The starting design was a helical minibinder of 68 residues, set against an Hpt domain-containing protein from Clostridium scindens.

Target sequence: MSVQEFYESIGVNYTDVLRRLGSEKFIEKYLKKMLDDGNYDILRQAVEKGDFPEAFRASHTLKGICLNLGLSTLSESSSMLTEELRDDPDGKKVRELFAKVEDDYKNITEGIRNILL

Starting binder: LRRRIFRMNRRQLRRFLRRLLRRLGDAARPVRRFFEESRRNGYSEREALLFAIYFAILVLNSGADIIQ

The predicted pose of the binder on its target:
């Protein structure tokens, strides 16, 4: 699967991403680093333990990375989770929003792996 | 490092980002462009700095080992 096909599969215009990030070579490098990034695992464990301050920091980090990379599905779900975690989080709502982040993360990382194979 | 970055004030964040940008070479340009975009999209200076820093760290191959 090409980098362009990957972005189109998540509803993102590749030309816009290329303009922002400079080159396809850089984009591939950055997407590969996303697979090795530990913020999702930190977020998952923090939500499981009810450590909402740590979950906020991990979700906020994940959101920022996804915004930079144009990973719009995951940036949107992590943004919604980030806002719930920011002030007086409701544990049931946090778990519901995390389930969406988890689904988006799995789809994104599967797509990235299909680029690199 | 993520806890430490969250404790930084705007001056400390600007200084830290400037140091990261010097190490990024050609990749500094997309980081600066993204910072400007974040500000244009309504993120506070502090949040825009944080997002730019997160990406800069990702690009510099600074994994979880550096974020403590």
């Amino acid at each position: 699967m090409s980098v362009q096909e990957f972005y189109e599969s998540i509803g993102v215009n590749y030309t816009d991403v290329l303009r922002r990030l400079g080159s396809e070579k850089f984009i591939e490098k950055y997407l590969k680093k996303m697979l090795d990034d530990g913020n999702y695992d930190i977020l998952r464990q923090a939500v499981e333990k009810g450590d909402f301050p740590e979950a906020f920091r991990a979700s906020h980090t994940l959101k920022g990375i996804c915004l930079n990379l144009g990973l719009s599905t995951l940036s949107e779900s992590s943004s919604m989770l980030t806002e719930e975690l920011r002030d007086d989080p409701d544990g049931k709502k946090v778990r519901e929003l995390f389930a969406k982040v988890e689904d988006d993360y799995k789809n994104i990382t599967e797509g990235i792996r299909n680029i690199l194979l | 490092l993520r806890r430490r970055i969250f404790r930084m004030n705007r001056r400390q964040l600007r200084r830290f980002l400037r140091r990261l940008l010097r190490r990024l070479g050609d990749a500094a340009r997309p980081v600066r462009r993204f910072f400007e975009e974040s500000r244009r999209n309504g993120y506070s200076e502090r949040e825009a700095l944080l997002f730019a820093i997160y990406f800069a760290i990702l690009v510099l191959n600074s994994g979880a080992d550096i974020i403590q």

The binder's fourth helix laid F51, Y54, F55 and L58 across the target's helices, notably the stretch from H60 to L69. Its first helix sat against target F56 and R57, and its third reached target R20, L21 and F26. Nothing was measured in a lab: structures and outcomes alike were computed. Each trial began from the best design so far, called the baseline.

## Trial 1: F55L and L58P

Both replacements fell in the fourth helix, where F55 touched target L21, Y30, N68 and L69, and L58 touched target K33, D37 and I65. With this pair, predicted binding suffered badly, and the baseline stayed.

The variant could not be placed reliably on the target. Proline tends to break helices and leucine offers less surface than phenylalanine, so either may have contributed.

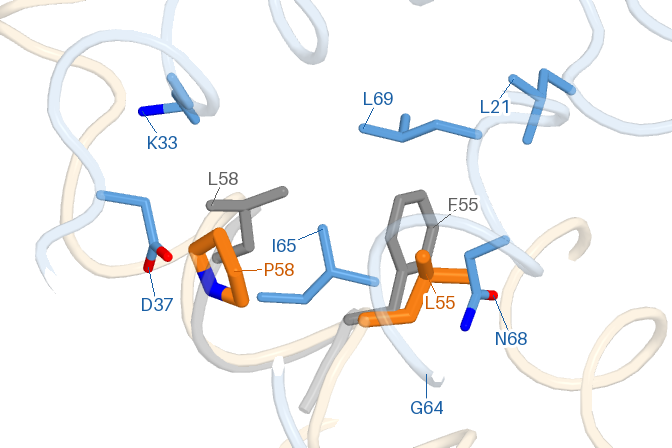
F55L and L58P laid onto the earlier pose near target L21, K33, D37, I65, N68 and L69, with old side chains gray, new ones orange and target residues blue. Here and below, any dashes link polar atoms that lie close in one sampled model; the text follows the consensus of the predictions, so the two can differ.

## Trial 2: L58F

Binder L58, resting against target K33, D37 and I65, became phenylalanine. This rendered the design a more potent binder in the prediction, and it became the baseline.

The ring kept all three partners and added target Y30, M34 and L69, probably filling a largely hydrophobic hollow better than leucine had. Contacts also shifted elsewhere, with binder R3 losing its salt bridge to target E54.

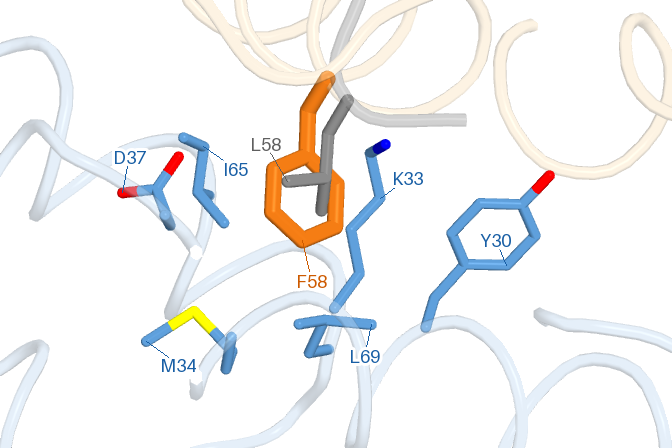
L58F among target Y30, K33, M34, D37, I65 and L69.

## Trial 3: F34M and F58A

Binder F34, in the third helix, lay against target R20, L67 and N68, while F58 occupied the hollow. Applying F34M and F58A yielded a far looser predicted binder, and neither was kept.

M34 touched target R20, L21 and N68, but A58 only grazed target Y30 and K33. Emptying the hollow was a plausible cause, though the two effects were not separated.

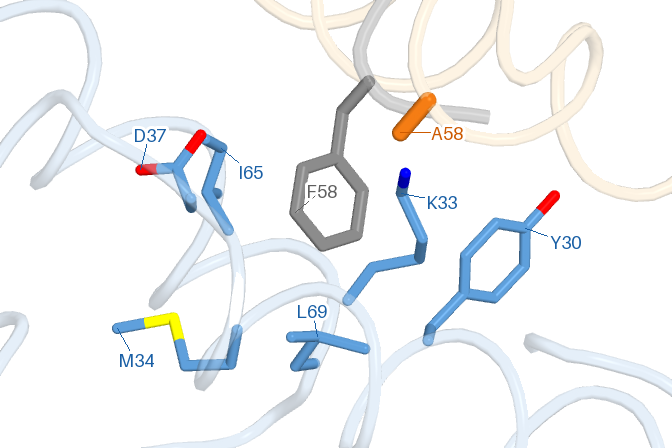
F58A among target Y30, K33, M34, D37, I65 and L69.

## Trial 4: Y54D and F58L

Y54D replaced a tyrosine that hydrogen-bonded to target H60 and leaned on H60 and T61, while F58L returned leucine to the hollow. This binder was predicted to underperform the baseline by a wide margin and was dropped.

D54 touched only target T61, and L58 no longer reached target Y30, M34 or L69. Undoing trial 2 presumably explained part of the loss, and giving up the hold on target H60 may have added to it.

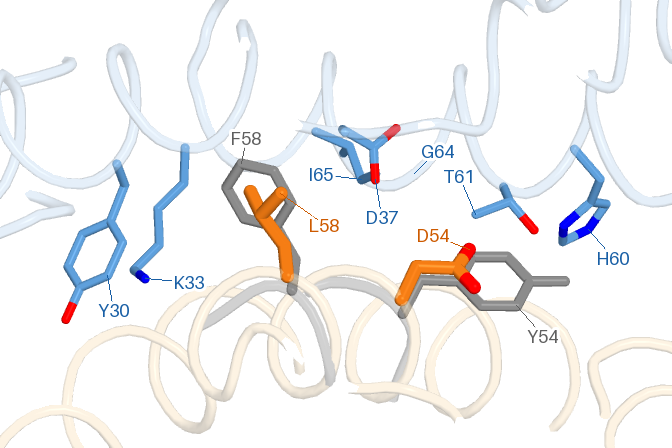
Y54D and F58L near target Y30, K33, D37, H60, T61 and I65.

## Trial 5: R3Y and F6Y

Tyrosine replaced two first-helix residues: R3, which lay against the similarly charged target R57, and F6, which touched target F56, R57 and H60. The computed binding verdict was steady, so the baseline stood.

Y3 still met target R57, while Y6 kept only target F56. Relief of charge repulsion may have offset the lost packing, or neither mattered much.

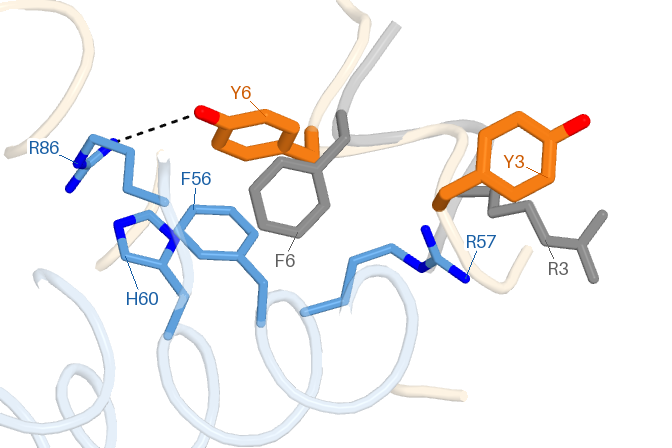
R3Y and F6Y near target F56, R57, H60 and R86.

## Trial 6: F6I and F58G

These replacements took the binder's F6 ring away from target F56, R57 and H60, and its F58 ring out of the hollow. Modelled binding suffered greatly, and both were discarded.

No trustworthy pose emerged. Glycine has no side chain to fill a hollow and tends to loosen helices, which made F58G the likelier suspect without clearing F6I.

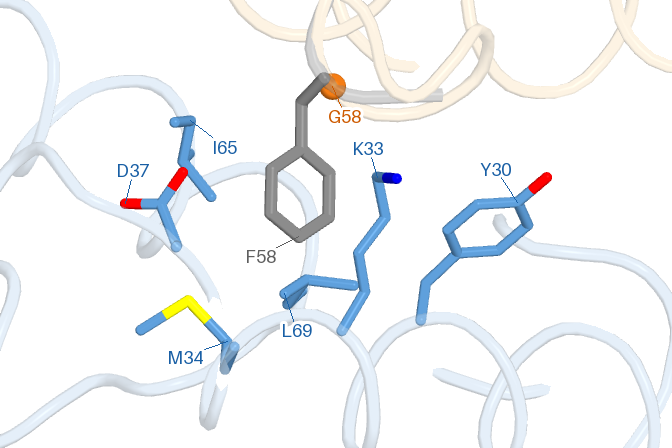
F58G laid onto the earlier pose among target Y30, K33, M34, D37, I65 and L69.

## Trial 7: F6L and Y43R

Binder F6 touched target F56, R57 and H60, and the binder's loop residue Y43 rested on target L67. Together, F6L and Y43R rendered predicted binding stronger, and both joined L58F in the baseline.

L6 retained target F56 and R57, and binder R2 gained contact with target T61. R43, however, left target L67 and sat near the positive target K63. These contacts did not readily explain the gain, and neither replacement could be credited alone.

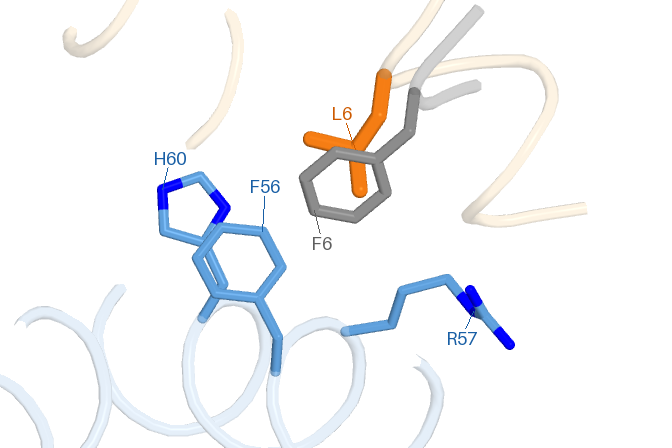
F6L beside target F56, R57 and H60.

## Trial 8: F55M

Binder F55 now nestled among target L21, F26, N68 and L69. Replacing it with methionine yielded a looser binder in the model, so phenylalanine stayed.

M55 held target N68 and L69 but lost L21 and F26. A broad ring apparently spanned the two sides of this patch better than a flexible chain.

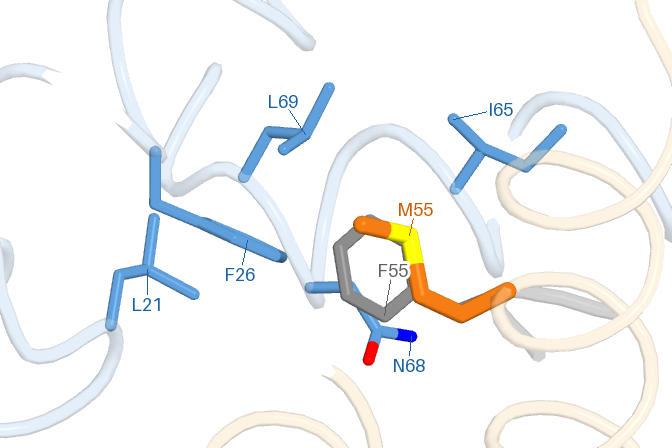
F55M among target L21, F26, I65, N68 and L69.

## Trial 9: D26E

D26, in the binder's third helix, had no consistent target contact in this baseline. The binder with D26E matched the baseline in predicted binding and was not adopted. Glutamate found no lasting partner either, which probably explained the result.

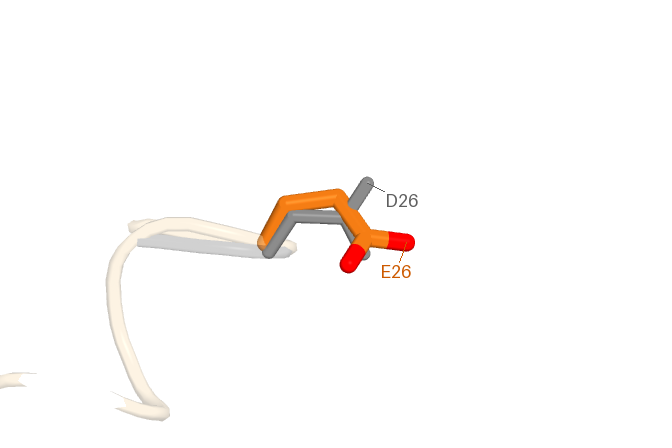
D26E, with no target residue near enough to draw.

## Trial 10: L1M and D26E

D26E was next paired with L1M at the binder's N-terminus; neither original residue engaged the target reliably. The predicted verdict on binding was no change, and the baseline remained.

Neither new side chain settled on the target. Binder R2 gained a hydrogen bond to target T61 and binder F34 met target R20, without evident benefit.

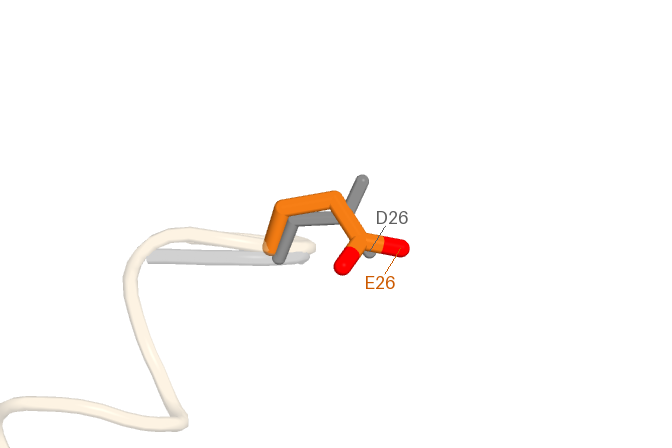
D26E, with no target residue within drawing range.

## Trial 11: L1M

Binder L1, which lacked a regular target partner, was replaced by methionine alone. Computed binding was unaffected, and leucine was retained. M1 also stayed clear, suggesting that this position contributed little.

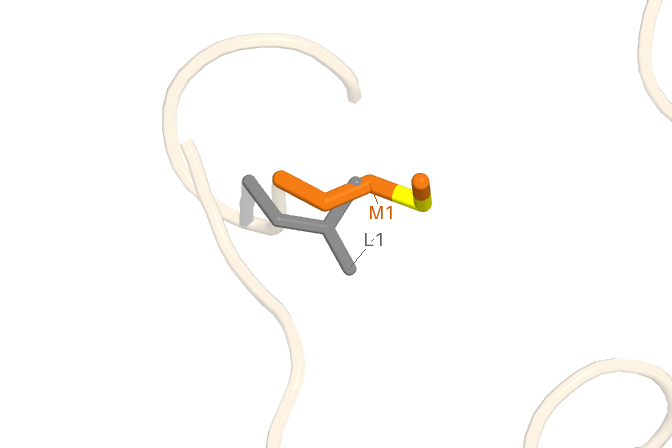
L1M, with no target residue close enough to show.

## Trial 12: A27V and F51D

Binder A27 just brushed target F26, whereas binder F51 covered target H60, K63, G64 and L67 and made a backbone hydrogen bond to N68. A27V with F51D rendered predicted binding far weaker, and the pair was rejected.

V27 settled against target F26. D51 formed a salt bridge with target K63 and kept the G64 contact and backbone bond, but lost the other packing. The charge pair was probably poor compensation for a buried ring.

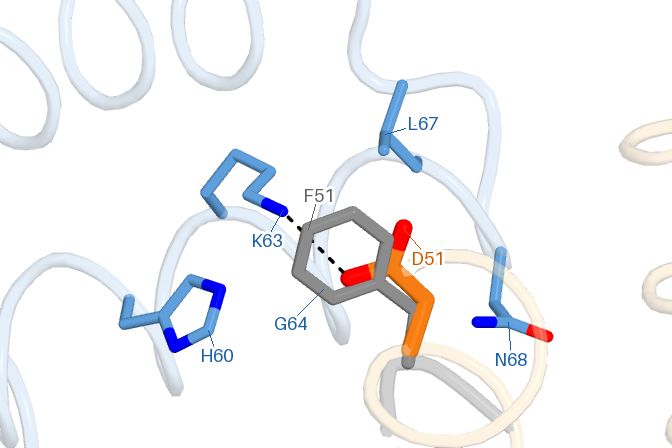
F51D beside target H60, K63, G64, L67 and N68.

## Trial 13: L1M and I67L

L1 and the fifth-helix residue I67, at opposite ends of the binder chain, had no stable target contacts. Applying L1M and I67L yielded a binder predicted to be equivalent to the baseline, which stood. Both new residues remained off the interface, the likely reason.

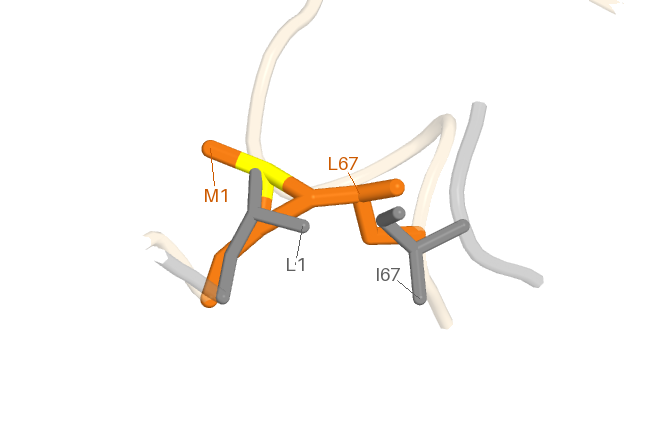
L1M and I67L, with no target residue near enough to appear.

## Trial 14: F51Y

This replacement added a hydroxyl to the binder ring lying over target H60, K63, G64 and L67. The variant matched the baseline in modelled binding and was not carried forward.

Y51 preserved the packing and backbone bond, and added hydrogen bonds to target H60 and K63. Those may only have repaid the cost of taking polar groups out of water.

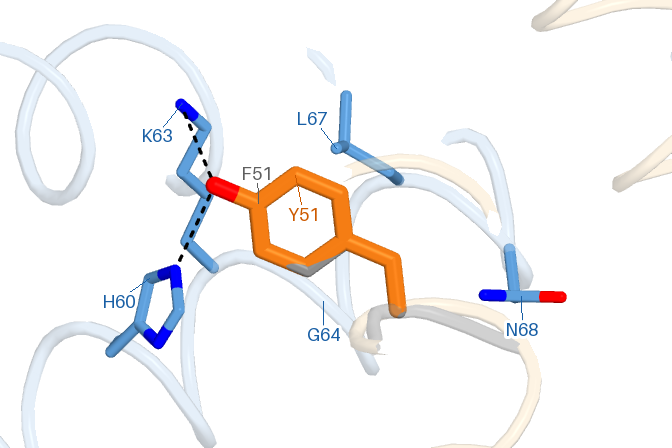
F51Y beside target H60, K63, G64, L67 and N68.

## Trial 15: A27V

Binder A27, the third-helix residue skimming target F26, became valine on its own. The computed binding verdict was steady, and alanine stayed.

V27 pressed more fully on target F26, apparently to little effect. This pointed to F51D as the source of the large loss in trial 12.

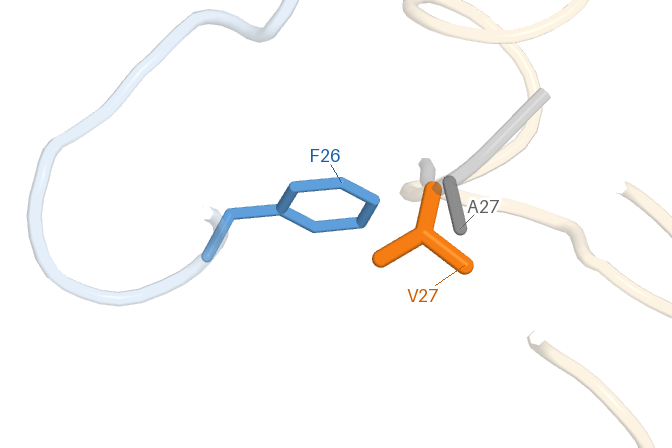
A27V beside target F26.

## Trial 16: F34N

Asparagine replaced binder F34, which rested on target L67 and N68. Predicted binding was essentially unaffected, leaving the baseline in place.

N34 gave up target L67 but touched and hydrogen-bonded to target R20 and N68, including the latter's backbone. Polar contacts seemingly made up for the ring here.

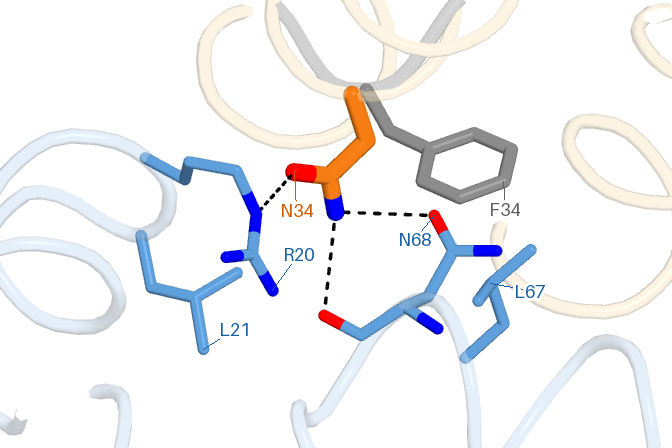
F34N near target R20, L21, L67 and N68.

## What the predictions favored

The best design came from trial 7 and carried F6L, Y43R and L58F. It had a confidently modelled interface and was predicted to bind far better than the start.

Final binder: LRRRILRMNRRQLRRFLRRLLRRLGDAARPVRRFFEESRRNGRSEREALLFAIYFAIFVLNSGADIIQ

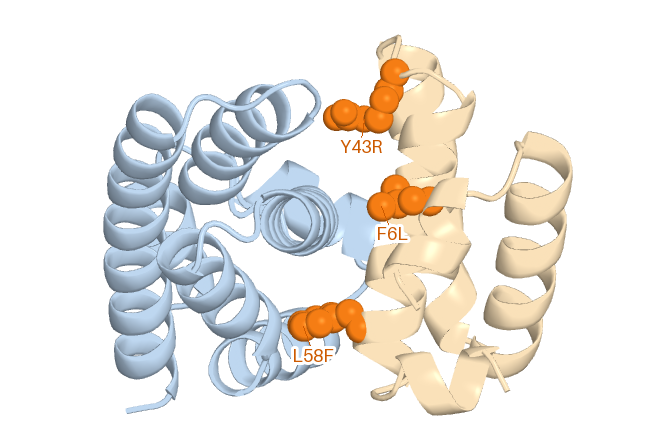
The final complex, with the target pale blue, the binder pale orange and the side chains of F6L, Y43R and L58F as orange spheres.

Against this target, the predictions favored a row of aromatic side chains on the binder's fourth helix. Phenylalanine did best at 58, reaching target Y30, M34, I65 and L69, and at 55, bridging target L21 and F26 to N68 and L69. Either phenylalanine or tyrosine suited 51, over target G64. Binder Y54, against target H60, also looked worth keeping, though it was never changed alone.

Around that core, binder position 34 accepted a ring or a hydrogen-bonding asparagine, and L6 and R43 helped as a pair. The conservative replacements at binder positions 1, 26, 27 and 67 made little difference. The predictions disfavored every variant that put a smaller, charged or helix-breaking residue into the aromatic row, even when it gained a salt bridge.